Scientist: The target is a DUF1801 domain-containing protein from the Terrabacteria group: MAGGKPAVTPEHILTGHTPEIVDLANQLRGLVRAAAAELAETAYPVWHAIGYRHPAAGYVCGIFPYADHLKVYFEHGRFLPDPAGVLEGDGQQTRYVRIQDEDELAAKAPALADLVTAGIGFKN

The starting nanobody, numbered sequentially along its chain, is: QVQLQESGGGLVQPGGSLRLSCAASGSISSLDARGWYRQVPGKERELVATISFDGNTTFADSARGRFTISRGNAKNTVYLQMNNLKPEDTAVYYCWSKSFSSSTPSTWGQGTQVTVSS

Co-folded model of the target and the binder:
Amino acid sequence: MAGGKPAVTPEHILTGHTPEIVDLANQLRGLVRAAAAELAETAYPVWHAIGYRHPAAGYVCGIFPYADHLKVYFEHGRFLPDPAGVLEGDGQQTRYVRIQDEDELAAKAPALADLVTAGIGFKN
Amino acid sequence: QVQLQESGGGLVQPGGSLRLSCAASGSISSLDARGWYRQVPGKERELVATISFDGNTTFADSARGRFTISRGNAKNTVYLQMNNLKPEDTAVYYCWSKSFSSSTPSTWGQGTQVTVSS
Repeated sequence: MAGGKPAVTPEHILTGHTPEIVDLANQLRGLVRAAAAELAETAYPVWHAIGYRHPAAGYVCGIFPYADHLKVYFEHGRFLPDPAGVLEGDGQQTRYVRIQDEDELAAKAPALADLVTAGIGFKN
Repeated sequence: QVQLQESGGGLVQPGGSLRLSCAASGSISSLDARGWYRQVPGKERELVATISFDGNTTFADSARGRFTISRGNAKNTVYLQMNNLKPEDTAVYYCWSKSFSSSTPSTWGQGTQVTVSS
């Protein structure tokens, strides 16, 4: 390990989680990347989260892993179209999608991709 | 805009305890992180402890095991419980807030002095 201090990575955020949660998180990371390749991925250790920023629109969403599920938070989720009804929460503008297992991820994946795209367009 | 106000600082003997409070008012993000930094004159502010909106905590090595951080019932007040205080804990303690979006700057309180007499 030559050179400067190591950066915090998404893999560091996932350290200590079960293999099932790590696998779901990595599938979600792939889904977000496939939906919008221009998003910059950053680890946020204070929030214990992996966040996604668009160069023009700013922060769009984040993956928050927990012991037995994940939440994908959308900054302006209250205002995004949600015809599948996957958004939860009662924050002033922030909403999330809960993912507990592979079946739930598969069922919600198209809606999540649409929400990522809509979140980018909302901020513009 | 969020505004932060600290209280609870003071003079204490080594081995003693203090509880700092930080009240927040104004526009508080639902995905906020709150916490405490401290500063000795002539040095940069250093992290002491943080707590995220959903209860994730981080601690500096010097604080781990002696300090705890918590939110009040209404979630707009954050507490730092400092136990087994040592002379090297003497500093101005600043409460701190930041939104998840990180494009907004950190918000700081005005600071409260903690002095641990040797």

Colleague: All the structures and binding effects discussed here are computed predictions, not laboratory measurements.

Scientist: The binder's Lys98, in CDR3, rests against target Trp47. What does K98L do?

Colleague: Predicted binding is reduced, so the starting design remains the incumbent. Leucine still meets target Trp47, while elsewhere binder Asn56 loses target His48, and binder Ser30 and Phe100 gain contacts. These mixed changes don't clearly explain the decline.

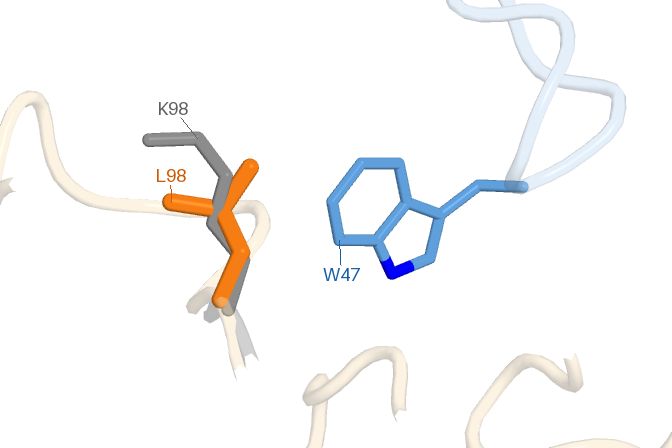
K98L beside target Trp47, with the old side chain gray, the new one orange and the target blue. Each close-up shows one of several predicted models, with close polar atoms joined by dashes; the text counts only contacts that most of the models share.

Scientist: What about D32S/K98G? Binder Asp32, in CDR1, only grazes the target Trp47 that Lys98 leans on.

Colleague: This mutant is predicted to bind better and becomes the incumbent. Both new residues only skim target Trp47, but binder Ser30 hydrogen-bonds to target Thr94, and binder Phe100 reaches target Gly51 and Tyr59. Some of those gains also accompany K98L, so they aren't sufficient. Removing bulk at 98 may let the loops settle around the tryptophan, though D32S could contribute too.

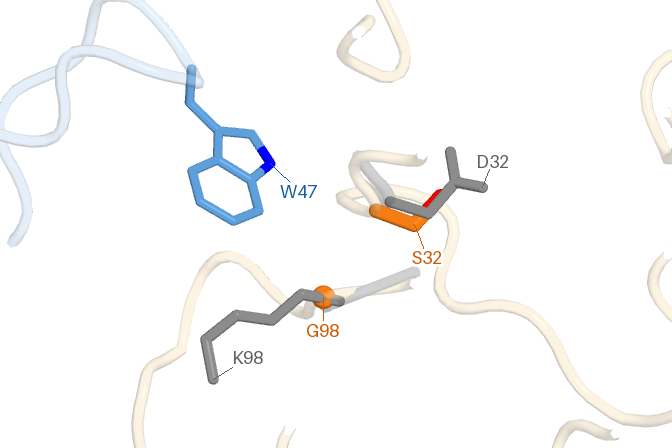
D32S/K98G with target Trp47.

Scientist: In CDR3, Ser101 contacts target Tyr59 and Ser102 brushes target Arg53. How does S101T/S102R fare?

Colleague: Computed binding goes down, and both serines stay. Thr101 keeps target Tyr59 and adds a hydrogen bond to target Glu75, but Arg102 finds no lasting partner and binder Phe100 loses target Gly62. A positive charge near target Arg53 may be unfavorable, although the replacements aren't separated.

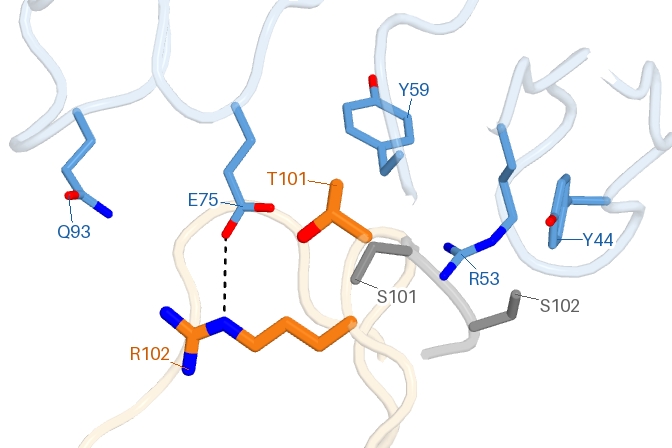
S101T/S102R with target Arg53, Tyr59 and Glu75.

Scientist: Leu31, in CDR1, lies against target Tyr59, Tyr73 and Thr94, and its backbone hydrogen-bonds to target Trp47. Ser52, in CDR2, touches that tryptophan too. What happens with L31F/S52T?

Colleague: Predicted affinity decreases sharply, so the incumbent stands. The binder can't be placed reliably, leaving no new contacts to interpret. Either larger side chain might crowd the area around target Trp47, but that is a guess.

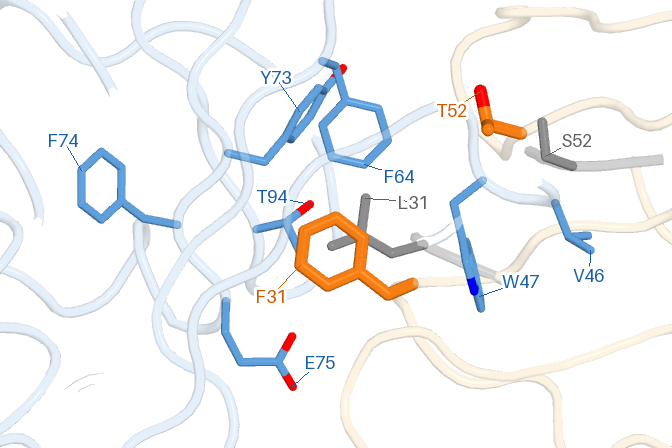
L31F/S52T with target Trp47, Tyr73 and Thr94.

Scientist: And W96K/S99F? In CDR3, Trp96 lightly touches target Val46 and Trp47, and Ser99 just reaches the latter.

Colleague: The pair is predicted to destabilize the complex greatly and is dropped. No dependable binding arrangement emerges, so contacts can't explain it. Trading an aromatic ring for a charge while adding bulk nearby could disturb the loop's shape.

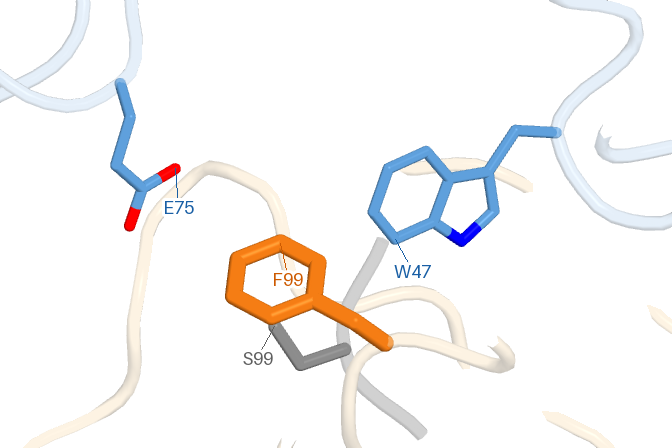
S99F with target Trp47 and Glu75.

Scientist: Asn56, in CDR2, hydrogen-bonds to the backbone of target Pro45 and Val46 and touches target His48. Binder Phe100 spreads across target Tyr44, Trp47, Ala49, Gly51, Tyr59, Gly62 and Phe64. What does N56Y/F100I give?

Colleague: Predicted binding is improved, making this the incumbent. Tyr56 gives up the backbone bonds, but lies against target His48 and hydrogen-bonds to it. Ile100 keeps only target Tyr44, Trp47 and Tyr59. A ring may cover the histidine better, and a compact hydrophobic group may suffice among those aromatics. Neither replacement can be credited alone.

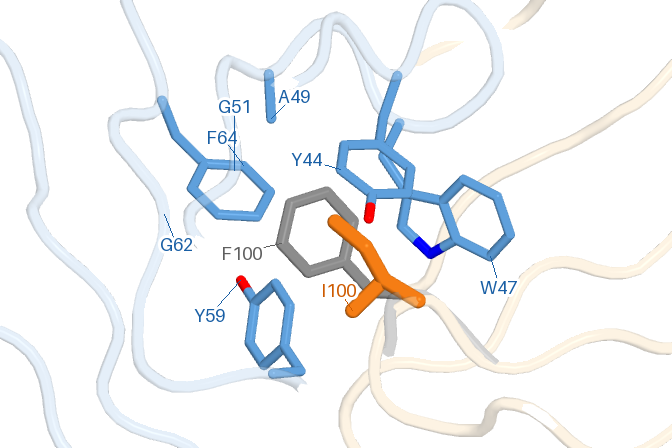
F100I with target Tyr44, Trp47, Tyr59 and Phe64.

Scientist: Thr58, in CDR2, is at the very edge of target Pro45 and Val46. How does T58Y do?

Colleague: Predicted binding is essentially unchanged, and threonine stays. Tyrosine sits more fully against both target residues, but binder Trp96 loses its packing with target Val46, as does binder Ser101 with target Glu75. The gains and losses may cancel.

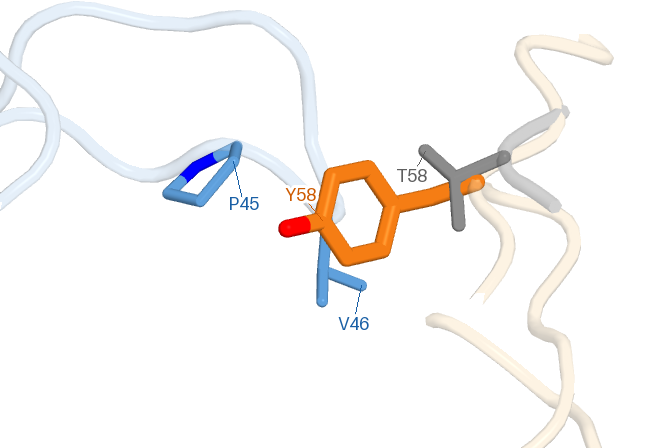
T58Y with target Pro45 and Val46.

Scientist: Take Y56G/S103T. Binder Tyr56 has its packing and hydrogen bond with target His48, and Ser103, in CDR3, grazes target Arg53.

Colleague: This mutant is predicted to bind far worse, and neither replacement is kept. Gly56 has no persistent contact, and binder Ser52 slips off target Trp47, while Thr103 remains as peripheral as the serine. Losing the side chain at 56 is the likelier cause, perhaps also because glycine loosens CDR2, but it isn't isolated.

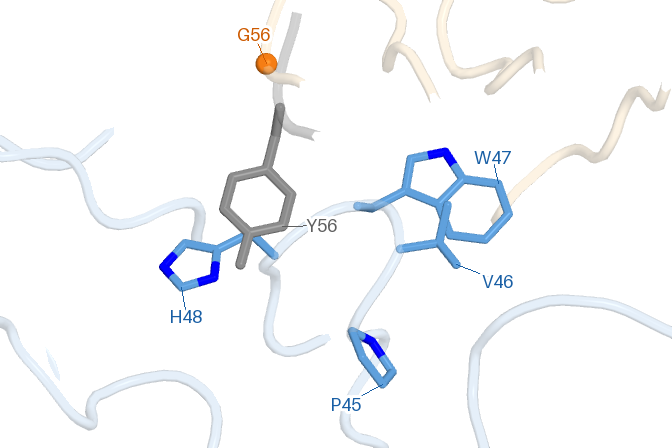
Y56G with target Pro45, Val46, Trp47 and His48.

Scientist: What of S52A/I100V? Binder Ser52 meets target Trp47, and binder Ile100 sits among target Tyr44, Trp47 and Tyr59.

Colleague: Computed binding stays about level, so the incumbent holds. Both smaller residues retain those contacts. The backbone of Val100 also hydrogen-bonds to target Arg53, and that of binder Ser32 to target Trp47, without a net benefit. Modest trimming seems tolerable when the packing survives.

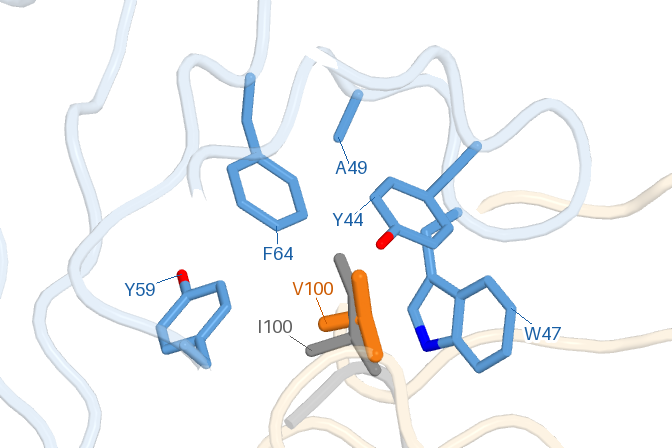
I100V with target Tyr44, Trp47 and Tyr59.

Scientist: Asp54, in CDR2, rests on target Tyr66 and hydrogen-bonds to it. What follows from D54N?

Colleague: Predicted affinity decreases, so aspartate is retained. Asn54 still touches target Tyr66, but its hydrogen bond moves to the backbone of target Trp47. Binder Ser102 also gains one to target Arg53. A charged carboxylate is probably a better partner for the tyrosine hydroxyl than a neutral amide.

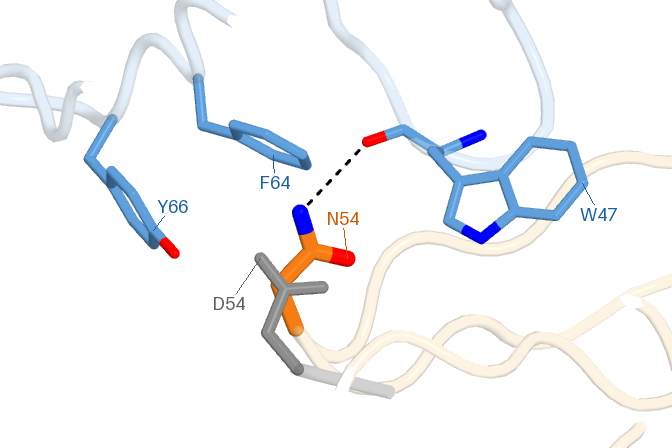
D54N with target Trp47, Phe64 and Tyr66.

Scientist: Ser30, in CDR1, hydrogen-bonds to target Thr94. What is the effect of S30D?

Colleague: It is predicted to stabilize the complex and joins the incumbent. Asp30 nestles against target Gly91, Gln92 and Thr94, keeps the bond to that threonine, and hydrogen-bonds to the backbone of target Gln92, Gln93 and Thr94. The loop's backbone NH groups probably cradle the carboxylate, which can engage them more fully than a serine hydroxyl.

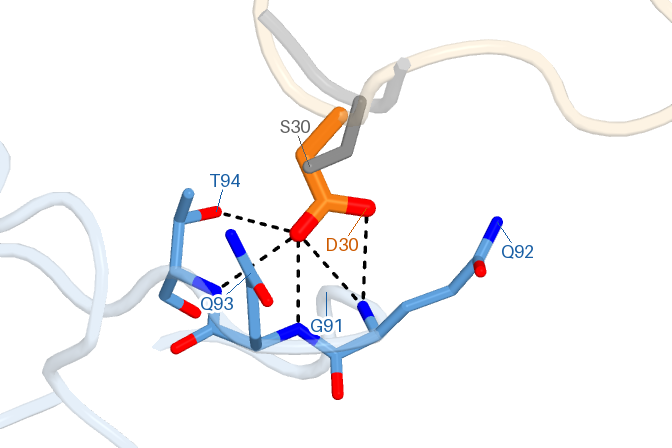
S30D with target Gly91, Gln92, Gln93 and Thr94.

Scientist: Binder Leu31 now touches target Tyr73 and Thr94 and keeps its backbone bond to target Trp47, while binder Ser103 skims target Arg53. How about L31W/S103F?

Colleague: Computed binding goes down, leaving the incumbent in place. Trp31 preserves leucine's contacts, adds target Tyr59 and Phe64, and hydrogen-bonds to target Glu75. However, Phe103 has no stable partner, and binder Asp54 loses its packing against target Tyr66. The large indole may shift the binder, or the phenylalanine may carry its own cost.

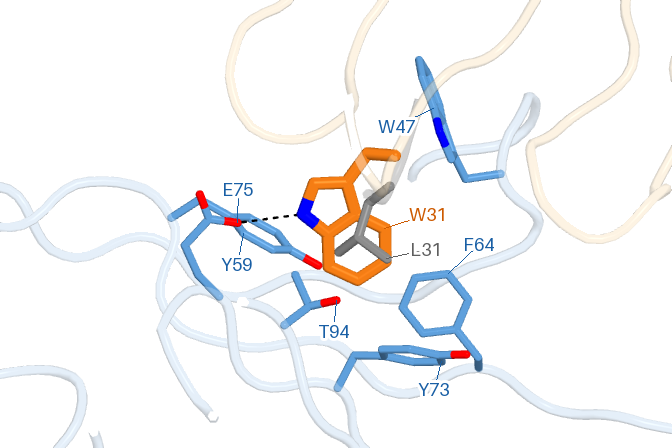
L31W with target Trp47, Tyr59, Phe64, Tyr73 and Glu75.

Scientist: Consider D54G/G98L. Binder Asp54 touches and hydrogen-bonds to target Tyr66, and binder Gly98 hardly reaches target Trp47.

Colleague: Predicted binding is greatly reduced, and the pair is discarded. Gly54 nearly loses target Tyr66, while Leu98 presses against target Trp47. Binder Leu31 gains target Phe64, but binder Phe53 comes off target Trp47 and Phe64, and binder Tyr56 loses its bond to target His48. CDR2 appears displaced. Both replacements may contribute, consistent with D54N and K98L.

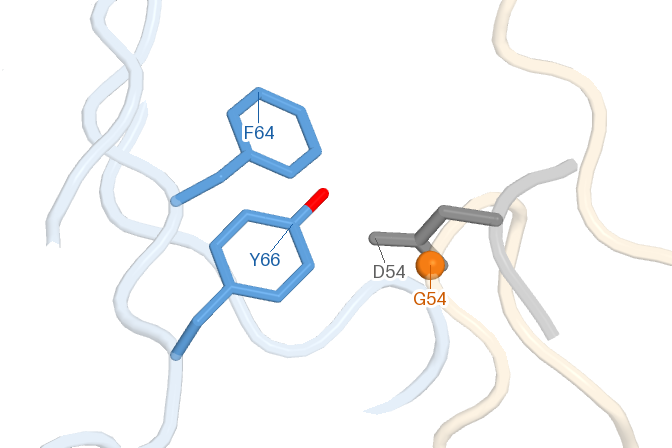
D54G with target Phe64 and Tyr66.

Scientist: With binder Asp30 holding the target's Gly91 to Thr94 loop and binder Tyr56 on target His48, what does D30E/Y56R do?

Colleague: There is no clear change in predicted affinity, so the incumbent continues. Glu30 reproduces aspartate's contacts. Arg56 lies along target His48 and Tyr66 and hydrogen-bonds to the backbone of target Trp47, His48 and Pro65, while binder Leu31 picks up target Tyr59 and Glu75. Either acid seems to suit the loop, and arginine may substitute for the ring, though opposing effects could be hidden.

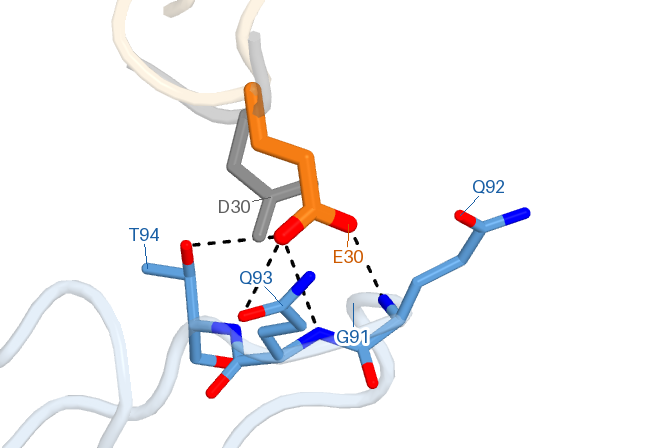
D30E with target Gly91, Gln92, Gln93 and Thr94.

Scientist: And Y56F alone? Binder Tyr56 both leans on target His48 and hydrogen-bonds to it.

Colleague: The mutant is predicted to bind about as well, and tyrosine stays. Phe56 keeps the packing without the hydrogen bond, suggesting that covering target His48 matters more than the hydroxyl does.

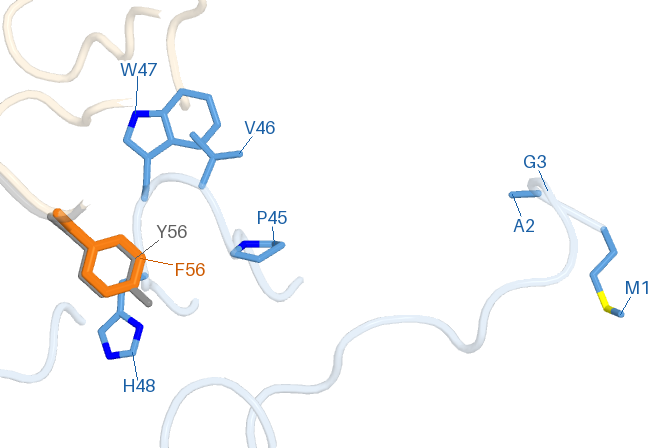
Y56F with target Pro45, Val46, Trp47 and His48.

Scientist: Which design comes out best overall?

Colleague: The incumbent carrying S30D/D32S/N56Y/K98G/F100I is predicted to bind far better than the start, with a confidently modelled interface. Its sequence is: QVQLQESGGGLVQPGGSLRLSCAASGSISDLSARGWYRQVPGKERELVATISFDGYTTFADSARGRFTISRGNAKNTVYLQMNNLKPEDTAVYYCWSGSISSSTPSTWGQGTQVTVSS

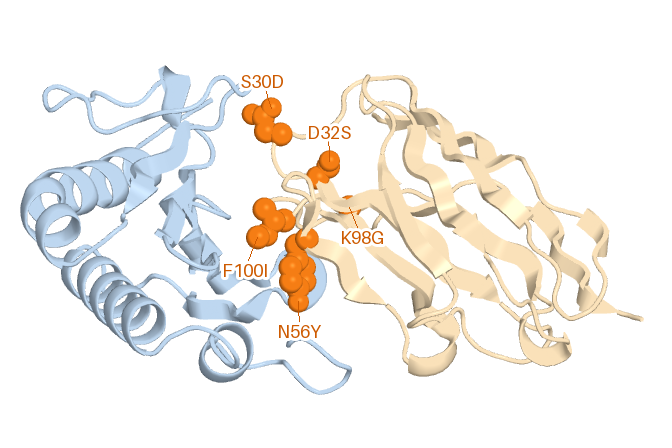
The final complex, with the target pale blue, the binder pale orange and the side chains that differ from the start as orange spheres.

Scientist: So what does this target want from a binder?

Colleague: The predictions favor a close, uncrowded fit around target Trp47, supplied by binder Ala33, Ser52, Phe53 and Ile100 and the backbone of Leu31. Binder Phe53 also covers target Phe64 and Tyr73. At binder position 100, a branched hydrophobic residue suits target Tyr44 and Tyr59, and glycine at 98 with serine at 32 is favored as a pair.

Around that center, they favor a carboxylate at binder position 30 for the backbone of target Gln92 to Thr94, and aspartate at 54 for target Tyr66. Single replacements support both choices. Binder position 56 appears to need a substantial side chain against target His48: tyrosine, phenylalanine or, at least alongside Glu30, arginine.

They disfavor leucine at binder position 98 and losing the acid at 54. Paired replacements also caution against aromatics at 31, glycine at 56, S101T/S102R and W96K/S99F. Extra contacts alone often fail to improve predicted binding, especially when existing ones are lost in exchange.